# Nanobody mutations at the surface of a bacterial transposase family protein

The target is a bacterial transposase family protein.

Target sequence: MGTRLPRHLVDYARFELDVGVRCARCDRLAVFDPADVLKHFTAKRWPTTIPLTPEPFRCRCGSREVRTVAVPVVLRPQPLPAPRLLLTPIYTQEPRR

Starting nanobody, numbered sequentially like the target: QVQLVESGGGLVQAGGSLRLSCAVSGRTSDILLIGWFRQAPGKEREFVATILWFGSRTLYADSVKGRFTISRDTAKNMVFLQMNSLKIEDTALYYCAVLGFGSNTEPYGEEAYSYWGQGTQVTVSS

Predicted complex (target, then binder):
């Protein structure tokens, strides 16, 4: 059938998606485990509906002009890095310009 | 809108190599993935490989792993498919396709891809 887009953070794991945060200024993509994002937003009492507040997301270039996107889990590197800090991306992608 | 033009197809003997190119133009900032699909006569179009447009993460169909390599040159707006150790079964029309942000996210399914090229024919002979 057709593919469904997530409307809530809990949908990401169900649909095998990671939370991607794309910087509009420099096009860097930071990809997060949705369980980590859900835990953080729940602890902050922020809404878990899509679109997510950009508040915790700031690009290394300094921009807060970010948007969340869905990224297929199959693109994760193997093995996954061990958890370190809350809300740490599991990987990032840099444009080559 | 995104426009895609494939090239590099042709006739090649089994065991040989061929490199396909896909020229990308238009609104490239909304691209998540660019990939290759192929369709043999009388068969459904099938996934071959895909790559993050602004990155290096790749996915391959099991039937081509180890033989095919997808890559891209974002400065030139190009995506490539290097095909080595070609088999008669690889004979097909090869399409370049784009999966954009905010669309269907199943990277293996053609339904996820919104923009398509015209295709380039690869024919593998014994």
């Amino acid at each position: 059938m057709g593919t469904r887009l997530p409307r809530h953070l809990v949908d990401y794991a169900r649909f095998e998606l990671d939370v991607g945060v794309r910087c509009a200024r420099c096009d860097r993509l930071a990809v997060f485990d949705p369980a980590d994002v859900l835990k953080h937003f729940t602890a902050k009492r922020w809404p878990t509906t899509i679109p997510l507040t950009p508040e915790p997301f700031r690009c290394r270039c300094g921009s807060r002009e970010v948007r969340t996107v869905a990224v297929p889990v199959v693109l994760r590197p193997q093995p996954l890095p061990a958890p370190r800090l809350l809300l740490t991306p599991i990987y990032t992608q840099e444009p080559r310009r | 809108q995104v426009q895609l033009v494939e090239s590099g197809g042709g006739l090649v003997q089994a065991g040989g190599s061929l490199r396909l190119s896909c020229a990308v133009s238009g609104r490239t900032s909304d691209i998540l993935l660019i990939g290759w699909f192929r369709q043999a006569p009388g068969k459904e179009r099938e996934f071959v490989a895909t790559i993050l447009w602004f990155g290096s993460r790749t996915l391959y169909a099991d039937s081509v792993k180890g033989r095919f390599t997808i890559s891209r040159d974002t400065a030139k707006n190009m995506v490539f498919l290097q095909m080595n150790s070609l088999k008669i079964e690889d004979t097909a029309l090869y399409y370049c396709a784009v999966l954009g942000f905010g669309s269907n996210t199943e990277p293996y399914g053609e339904e996820a891809y919104s923009y398509w090229g015209q295709g380039t024919q690869v024919t593998v002979s014994s």

All structures here are computed, and every statement about binding is a prediction from a modelled interface, not a measurement.

## The CDR2 tip and the neighbouring loops

For Phe54Gly + Gly55Ser + Phe101Tyr, the predicted consequence for complex formation is a gain. Binder position 54 trades packing on target Asp27 for a backbone hydrogen bond with target Leu29, while Ser55 only grazes the target. The added hydroxyl lets Tyr101 hydrogen-bond to target Arg22 while packing on Arg67 and Val69. The pose shifts, and no single mutation can be credited. This mutant becomes the parent sequence.

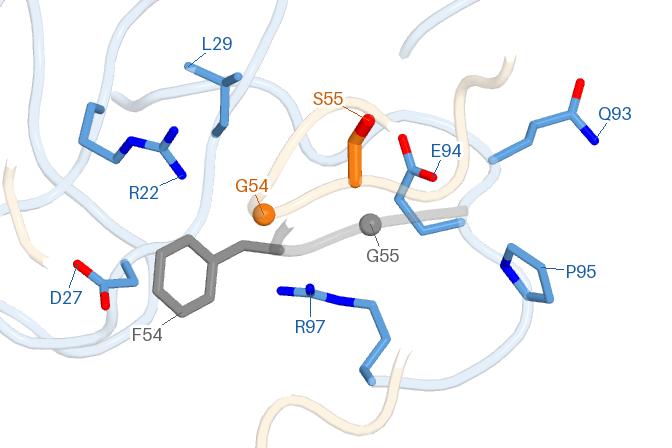
Phe54Gly + Gly55Ser near target Asp27, Leu29 and Gln93, with old side chains gray, new ones orange and target residues blue. Only one of the repeated predictions is pictured each time, with dashes for its possible hydrogen bonds; some don't hold up in repeat predictions, and the text doesn't count them.

The Leu32Gly + Ser55Trp + Ser56Thr mutant is predicted to bind far less strongly than the parent sequence, which is retained. The original residues make only glancing contacts, yet the mutant has no reliable pose. Those contacts do not explain the loss, though tryptophan may be too bulky at 55.

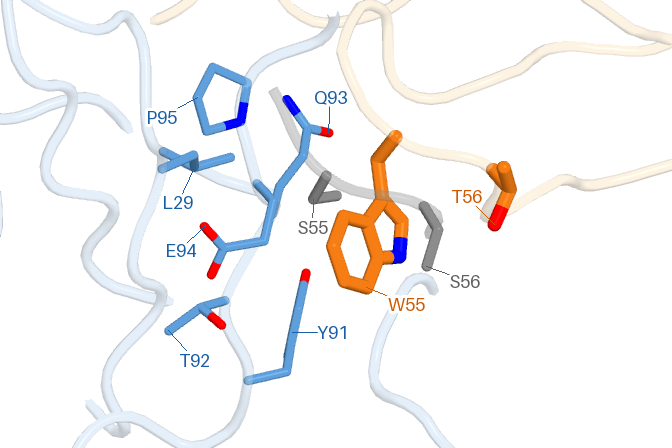
Ser55Trp + Ser56Thr near target Leu29, Tyr91 and Glu94.

The computed verdict on Tyr101His + Asn104Gly is greatly reduced binding. His101 preserves the tyrosine's contacts, but Gly104 gives up packing on target Gly2 and Thr3 and a backbone hydrogen bond to Thr3. The pose also shifts, leaving the cause uncertain.

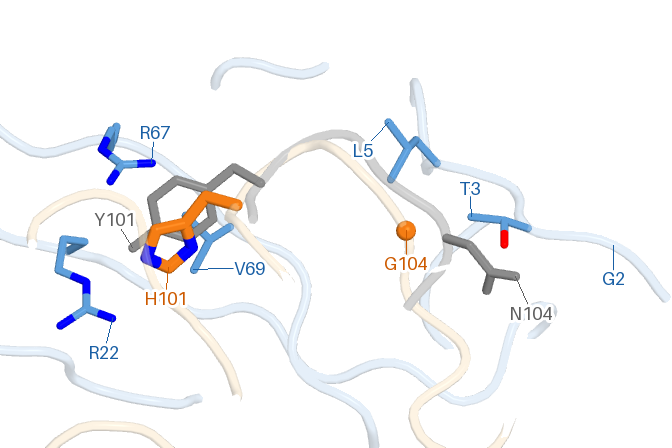
Tyr101His + Asn104Gly near target Thr3, Arg22 and Val69.

Swapping in Thr50Phe + Gly54Trp is expected to leave a much weaker binder. Large rings replace a threonine that skims target Leu75 and the glycine bonded to target Leu29. Crowding is plausible, but no dependable complex emerges to show it.

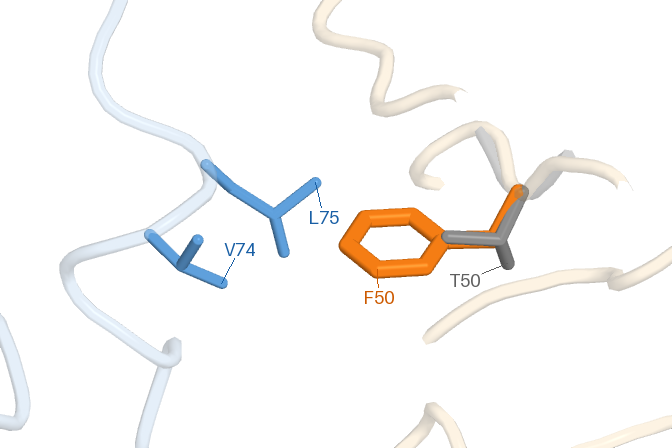
Thr50Phe, overlaid on the parent pose, near target Val74 and Leu75.

Ile31Val + Gly54Ser brings a large predicted loss in complex formation. The original residues bond through their backbones to target Arg22 and Leu29, respectively. Both replacements could in principle do the same, so the contacts do not explain why the pose becomes uncertain.

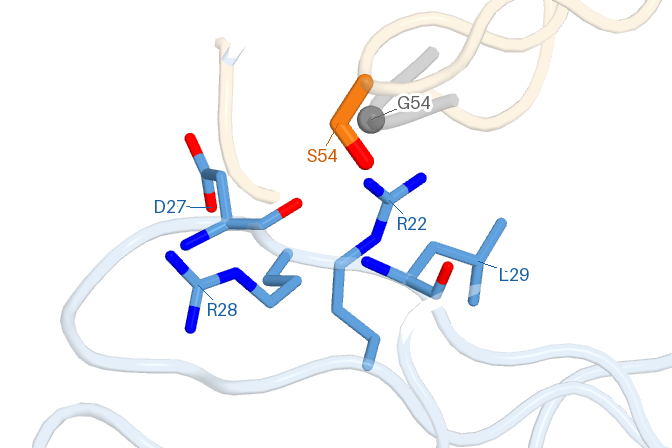
Gly54Ser, overlaid on the parent pose, near target Asp27 and Leu29.

## CDR1 and the surface around target Arg22 and Val71

The Leu32Phe + Arg57Gly mutant is predicted to bind more strongly than the parent sequence, and replaces it. Phe32 packs on target Val71 and Pro72, a nonpolar patch that the leucine hardly reached, while Gly57 gives up arginine's packing on target Val31, Leu75 and Pro77. As the pose shifts, binder Asp30 moves its salt bridge from target Arg67 to Arg22, and binder Leu52 gains contact with target Leu75. The ring may fill the surface better, but the two mutations are not tested separately.

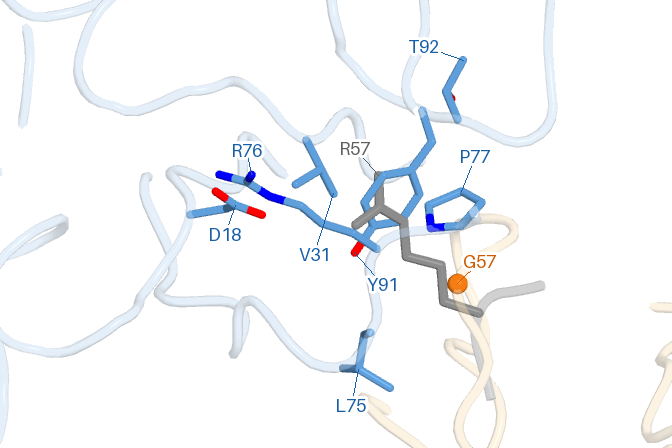
Arg57Gly near target Val31, Leu75 and Pro77.

For Asp30Tyr + Leu52Arg, the modelled verdict is sharply reduced binding, with no settled pose. Tyrosine cannot form the salt bridge to target Arg22, and arginine puts a charge where leucine lay against target Leu29, Val71, Leu75 and Tyr91. Either could be costly.

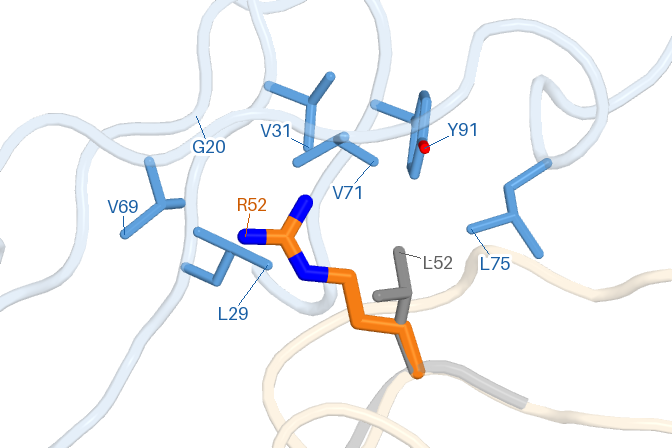
Leu52Arg, overlaid on the parent pose, among target Leu29, Val71, Leu75 and Tyr91.

Introducing Ser29Ala + Phe32Tyr + Ser55Arg should, by prediction, weaken the binder greatly. In the parent sequence, Ser29 makes a backbone hydrogen bond to target Arg22, and Ser55 now bonds to the backbone of target Leu29 while packing on Leu29, Tyr91 and Thr92. A long arginine may not fit there, and a hydroxyl at 32 may suit its nonpolar patch poorly. No reliable pose is available to distinguish these explanations.

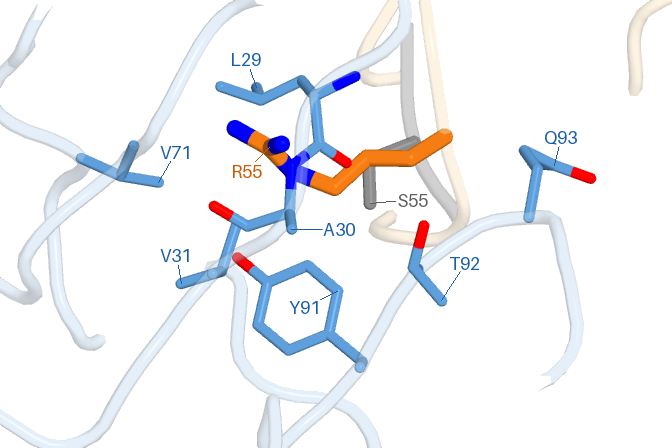
Ser55Arg, overlaid on the parent pose, near target Leu29, Tyr91 and Thr92.

With Ser29Arg + Tyr101Phe + Asn104Ser, the computed effect on complex formation is a loss. Phe101 packs on target Arg22 and Val69 just as tyrosine does, and neither residue at 104 holds a steady contact. The clearest change is that Arg29 lacks serine's backbone hydrogen bond to target Arg22, which may account for the decline.

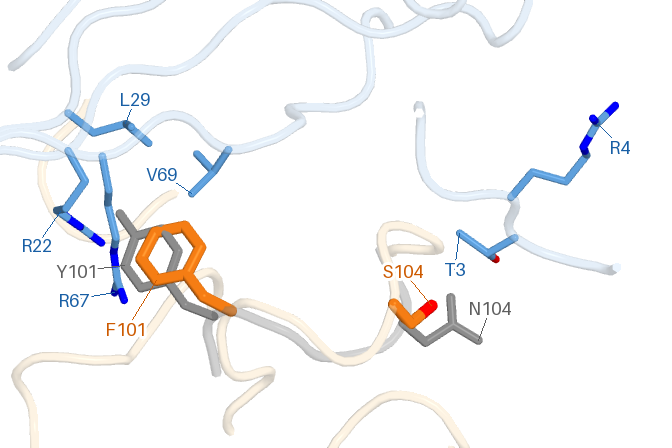
Tyr101Phe + Asn104Ser near target Thr3, Arg22 and Val69.

## CDR2 and CDR3 around target Leu29 and Pro72

The Gly54Tyr + Ser103Pro + Glu106Arg mutant is predicted to bind more strongly and becomes the parent sequence. Tyr54 keeps the backbone hydrogen bond with target Leu29 and adds packing on Asp27, so this position can accommodate a ring. Pro103 packs on target Leu5, where serine had no lasting contact, and Arg106 just brushes target Met1. The added packing probably helps, although its share of the gain is unknown.

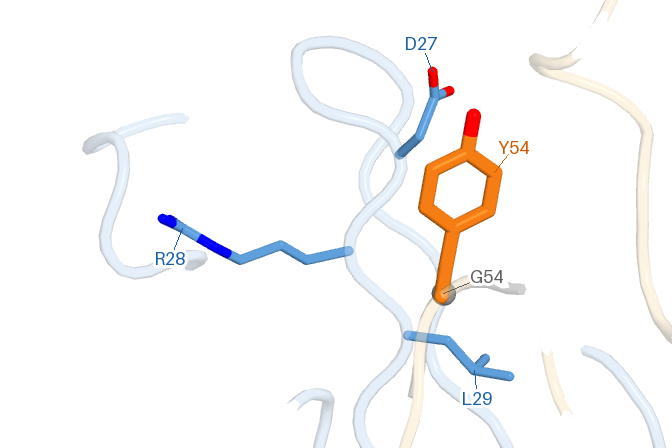
Gly54Tyr beside target Asp27, Arg28 and Leu29.

The predicted verdict on Ser55Phe + Ser56Tyr is much poorer binding. The serines' hydrogen bonds to the backbones of target Leu29 and Thr92 disappear. In a shifted pose, the rings find other partners, including target Gln93 and Arg96, but binder Phe32, Leu33 and Leu52 lose target Pro72, Leu75 and Leu29, respectively. The new contacts apparently fail to repay the disrupted hydrophobic packing.

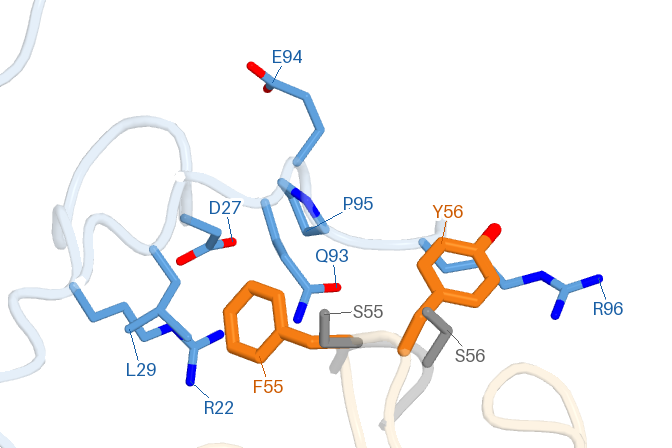
Ser55Phe + Ser56Tyr near target Leu29, Gln93 and Arg96, with the parent overlaid on the new pose.

Substituting Tyr54Arg + Tyr101Met + Pro107Leu is expected to give a weaker binder. In a different pose, Arg54 bonds to the backbone of target Ala24 and Arg25 instead of Leu29, and lies near target Arg22, where like charges may repel. Met101 keeps target Val69 but loses Arg22, and Leu107 lacks proline's packing on target Pro72.

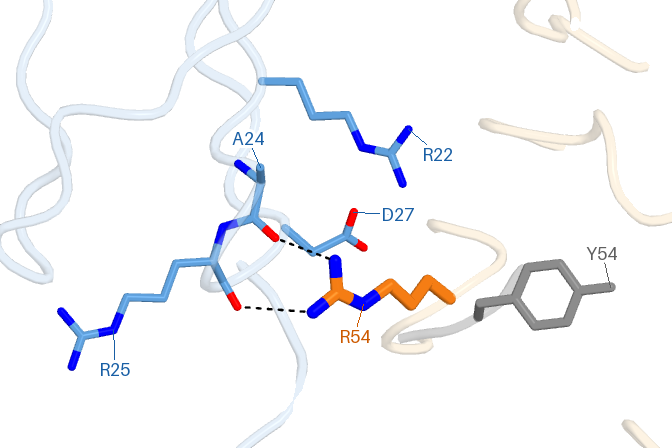
Tyr54Arg near target Arg22, Ala24, Arg25 and Asp27, with the parent overlaid on the new pose.

Phe32Ile + Ser55Tyr + Arg106Trp carries a large predicted loss in complex formation and yields no trustworthy pose. Arg106 has little contact to lose. Likelier causes are removal of the ring on target Val71 and Pro72, or added bulk where Ser55 meets target Leu29.

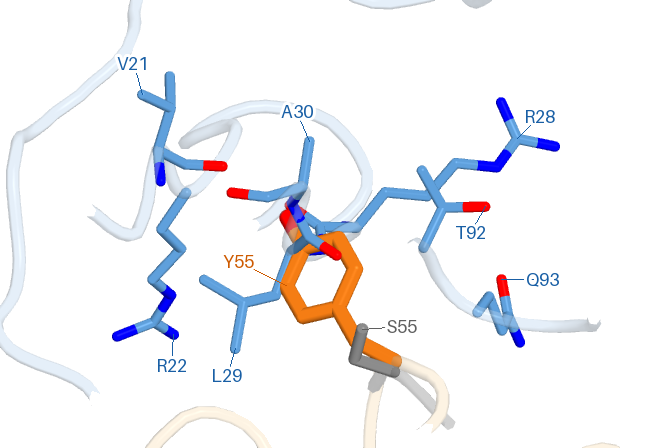
Ser55Tyr, overlaid on the parent pose, near target Leu29, Thr92 and Gln93.

The Tyr54Gly + Ser55Gly + Thr105Val mutant is modelled as binding far less strongly than the parent sequence. Val105 retains target Pro72 and adds Ala70, but the glycines lose both hydrogen bonds to target Leu29 and lie by Gln93 instead. Binder Ser56 and Thr58 also lose their bonds to target Thr92 and Leu75, suggesting that the more flexible CDR2 is poorly anchored.

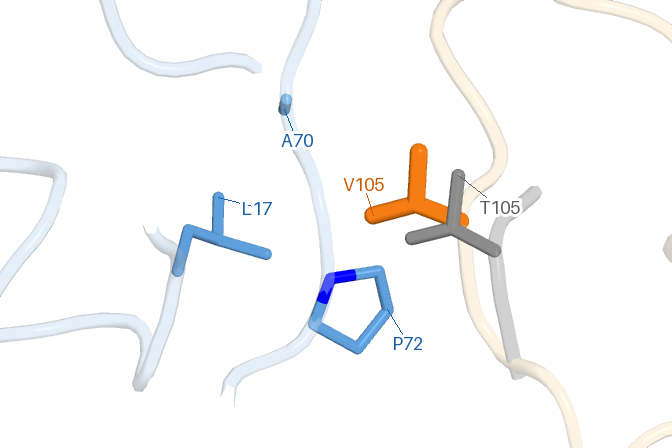
Thr105Val near target Leu17, Ala70 and Pro72.

For Asp30Ser + Ser55Gly, the computed verdict is greatly reduced binding, without a credible pose. The mutations remove the charge paired with target Arg22 and the hydroxyl bonded to target Leu29. Since no bulk is added, lost polar anchoring is a likelier cause than crowding.

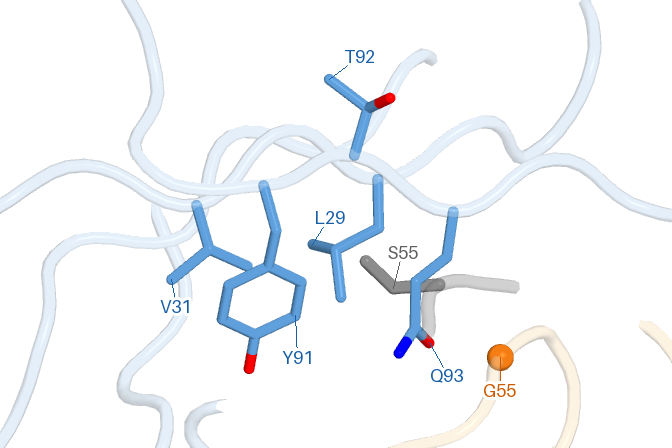
Ser55Gly near target Leu29, Val31 and Tyr91.

Swapping in Tyr54Leu + Asn104Tyr + Pro107Thr is predicted to leave a far weaker binder. Leu54 leaves target Asp27 and Leu29 for Gln93, Glu94 and Pro95. Tyr104 gains packing on target Val69 and Ala70, but binder positions 105 and 107 both lose target Pro72, which binder Tyr108 picks up. The rearranged loops seem to fit less well.

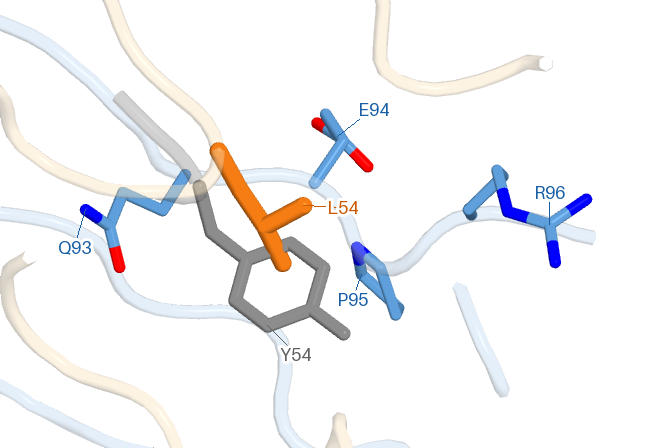
Tyr54Leu near target Gln93, Glu94 and Pro95, with the parent overlaid on the new pose.

## The flanks of CDR2 and the adjoining CDR1

The modelled consequence of Thr50Ile + Leu59Arg is a large loss, with no well-defined complex. Thr50 only skims target Leu75, whereas Leu59 packs on target Val74. A charged side chain probably suits this nonpolar helical surface poorly, though isoleucine may also contribute.

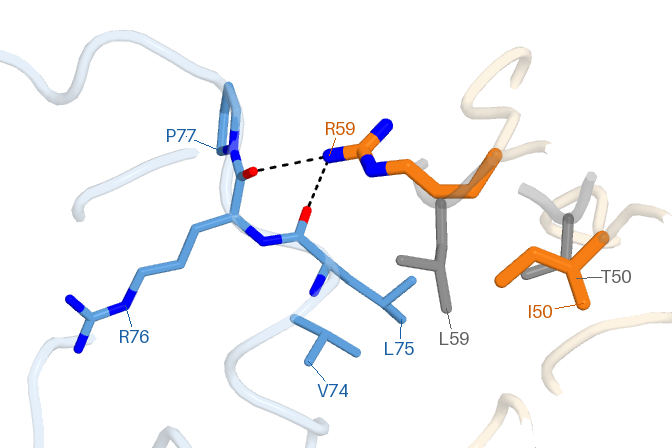
Thr50Ile + Leu59Arg near target Val74 and Leu75.

The Phe32Tyr + Ser55Gly + Arg106Tyr mutant is predicted to bind much less strongly than the parent sequence, and its placement is uncertain. It again removes the serine hydroxyl that bonds to target Leu29, so the loss cannot be assigned to the new hydroxyl near target Val71 and Pro72, or to position 106.

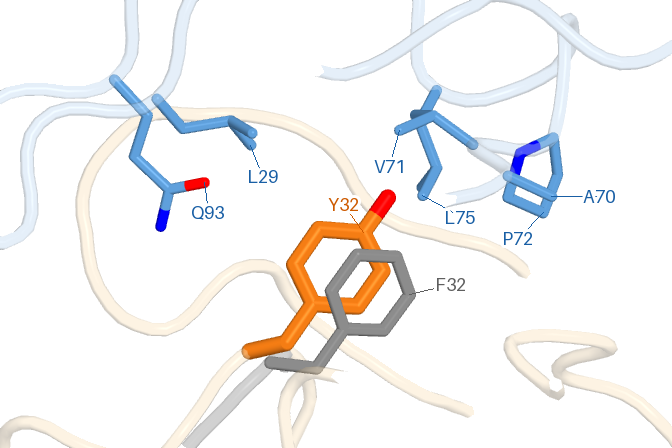
Phe32Tyr near target Val71, Pro72 and Leu75.

The predicted verdict on Asp30Phe + Ser55Phe + Leu59Thr is severely reduced binding, again without a dependable pose. The side chains that pair with target Arg22, bond to Leu29 and pack on Val74 are all replaced, and any of these changes could be responsible.

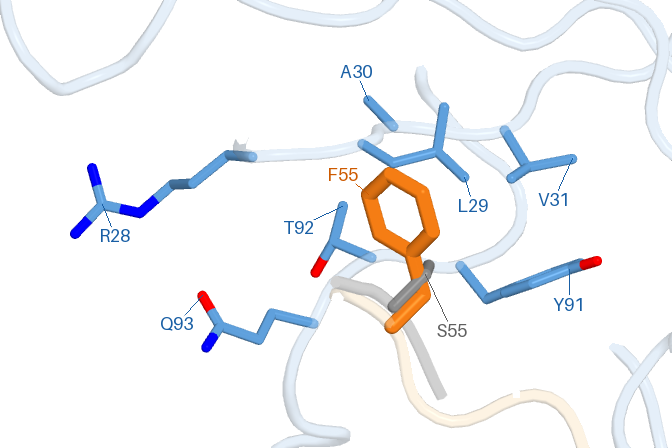
Ser55Phe, overlaid on the parent pose, near target Leu29, Tyr91 and Thr92.

## What the target asks of a binder

The best design is the parent sequence established by Gly54Tyr + Ser103Pro + Glu106Arg. It is predicted to bind far more strongly than the starting nanobody, with a confidently modelled interface.

Final sequence: QVQLVESGGGLVQAGGSLRLSCAVSGRTSDIFLIGWFRQAPGKEREFVATILWYSSGTLYADSVKGRFTISRDTAKNMVFLQMNSLKIEDTALYYCAVLGYGPNTRPYGEEAYSYWGQGTQVTVSS

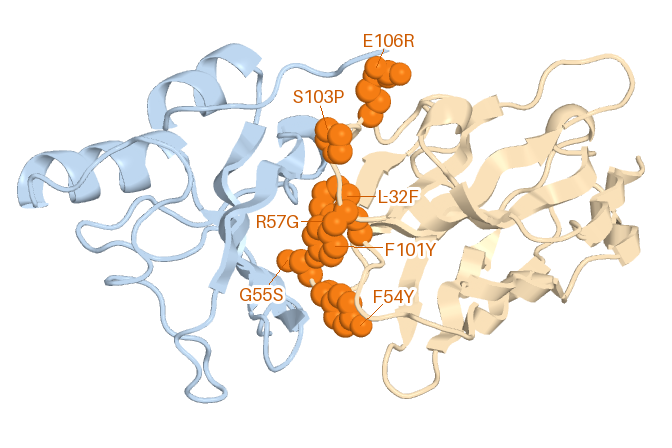
The final complex, with the target pale blue, the binder pale orange and side chains that differ from the start as orange spheres.

The predictions favor hydrophobic packing bordered by polar anchors, although mutations always come in groups and individual preferences remain inferences. In the binder, Phe32, Thr105 and Pro107 cover target Pro72, with Phe32 also reaching Val71. Leucines at 33, 52 and 59 meet the nonpolar surface formed by target Leu29, Val74, Leu75 and Tyr91, and Pro103 adds contact with target Leu5.

Target Arg22 is best served by an acidic residue at binder position 30, a backbone hydrogen bond from Ser29 and an aromatic ring at 101. In CDR2, the predictions favor Tyr54 and small hydroxyl side chains at 55 and 56, which together bond to the backbones of target Leu29 and Thr92, while the backbone of Thr58 pairs with target Leu75.

The predictions argue against replacing Ser55 with either glycine or a bulky residue, giving up Asp30, Phe32 or Pro107, and placing arginine against the hydrophobic patches or beside target Arg22. New peripheral contacts do not appear to compensate when CDR2 loses its hold on target Leu29.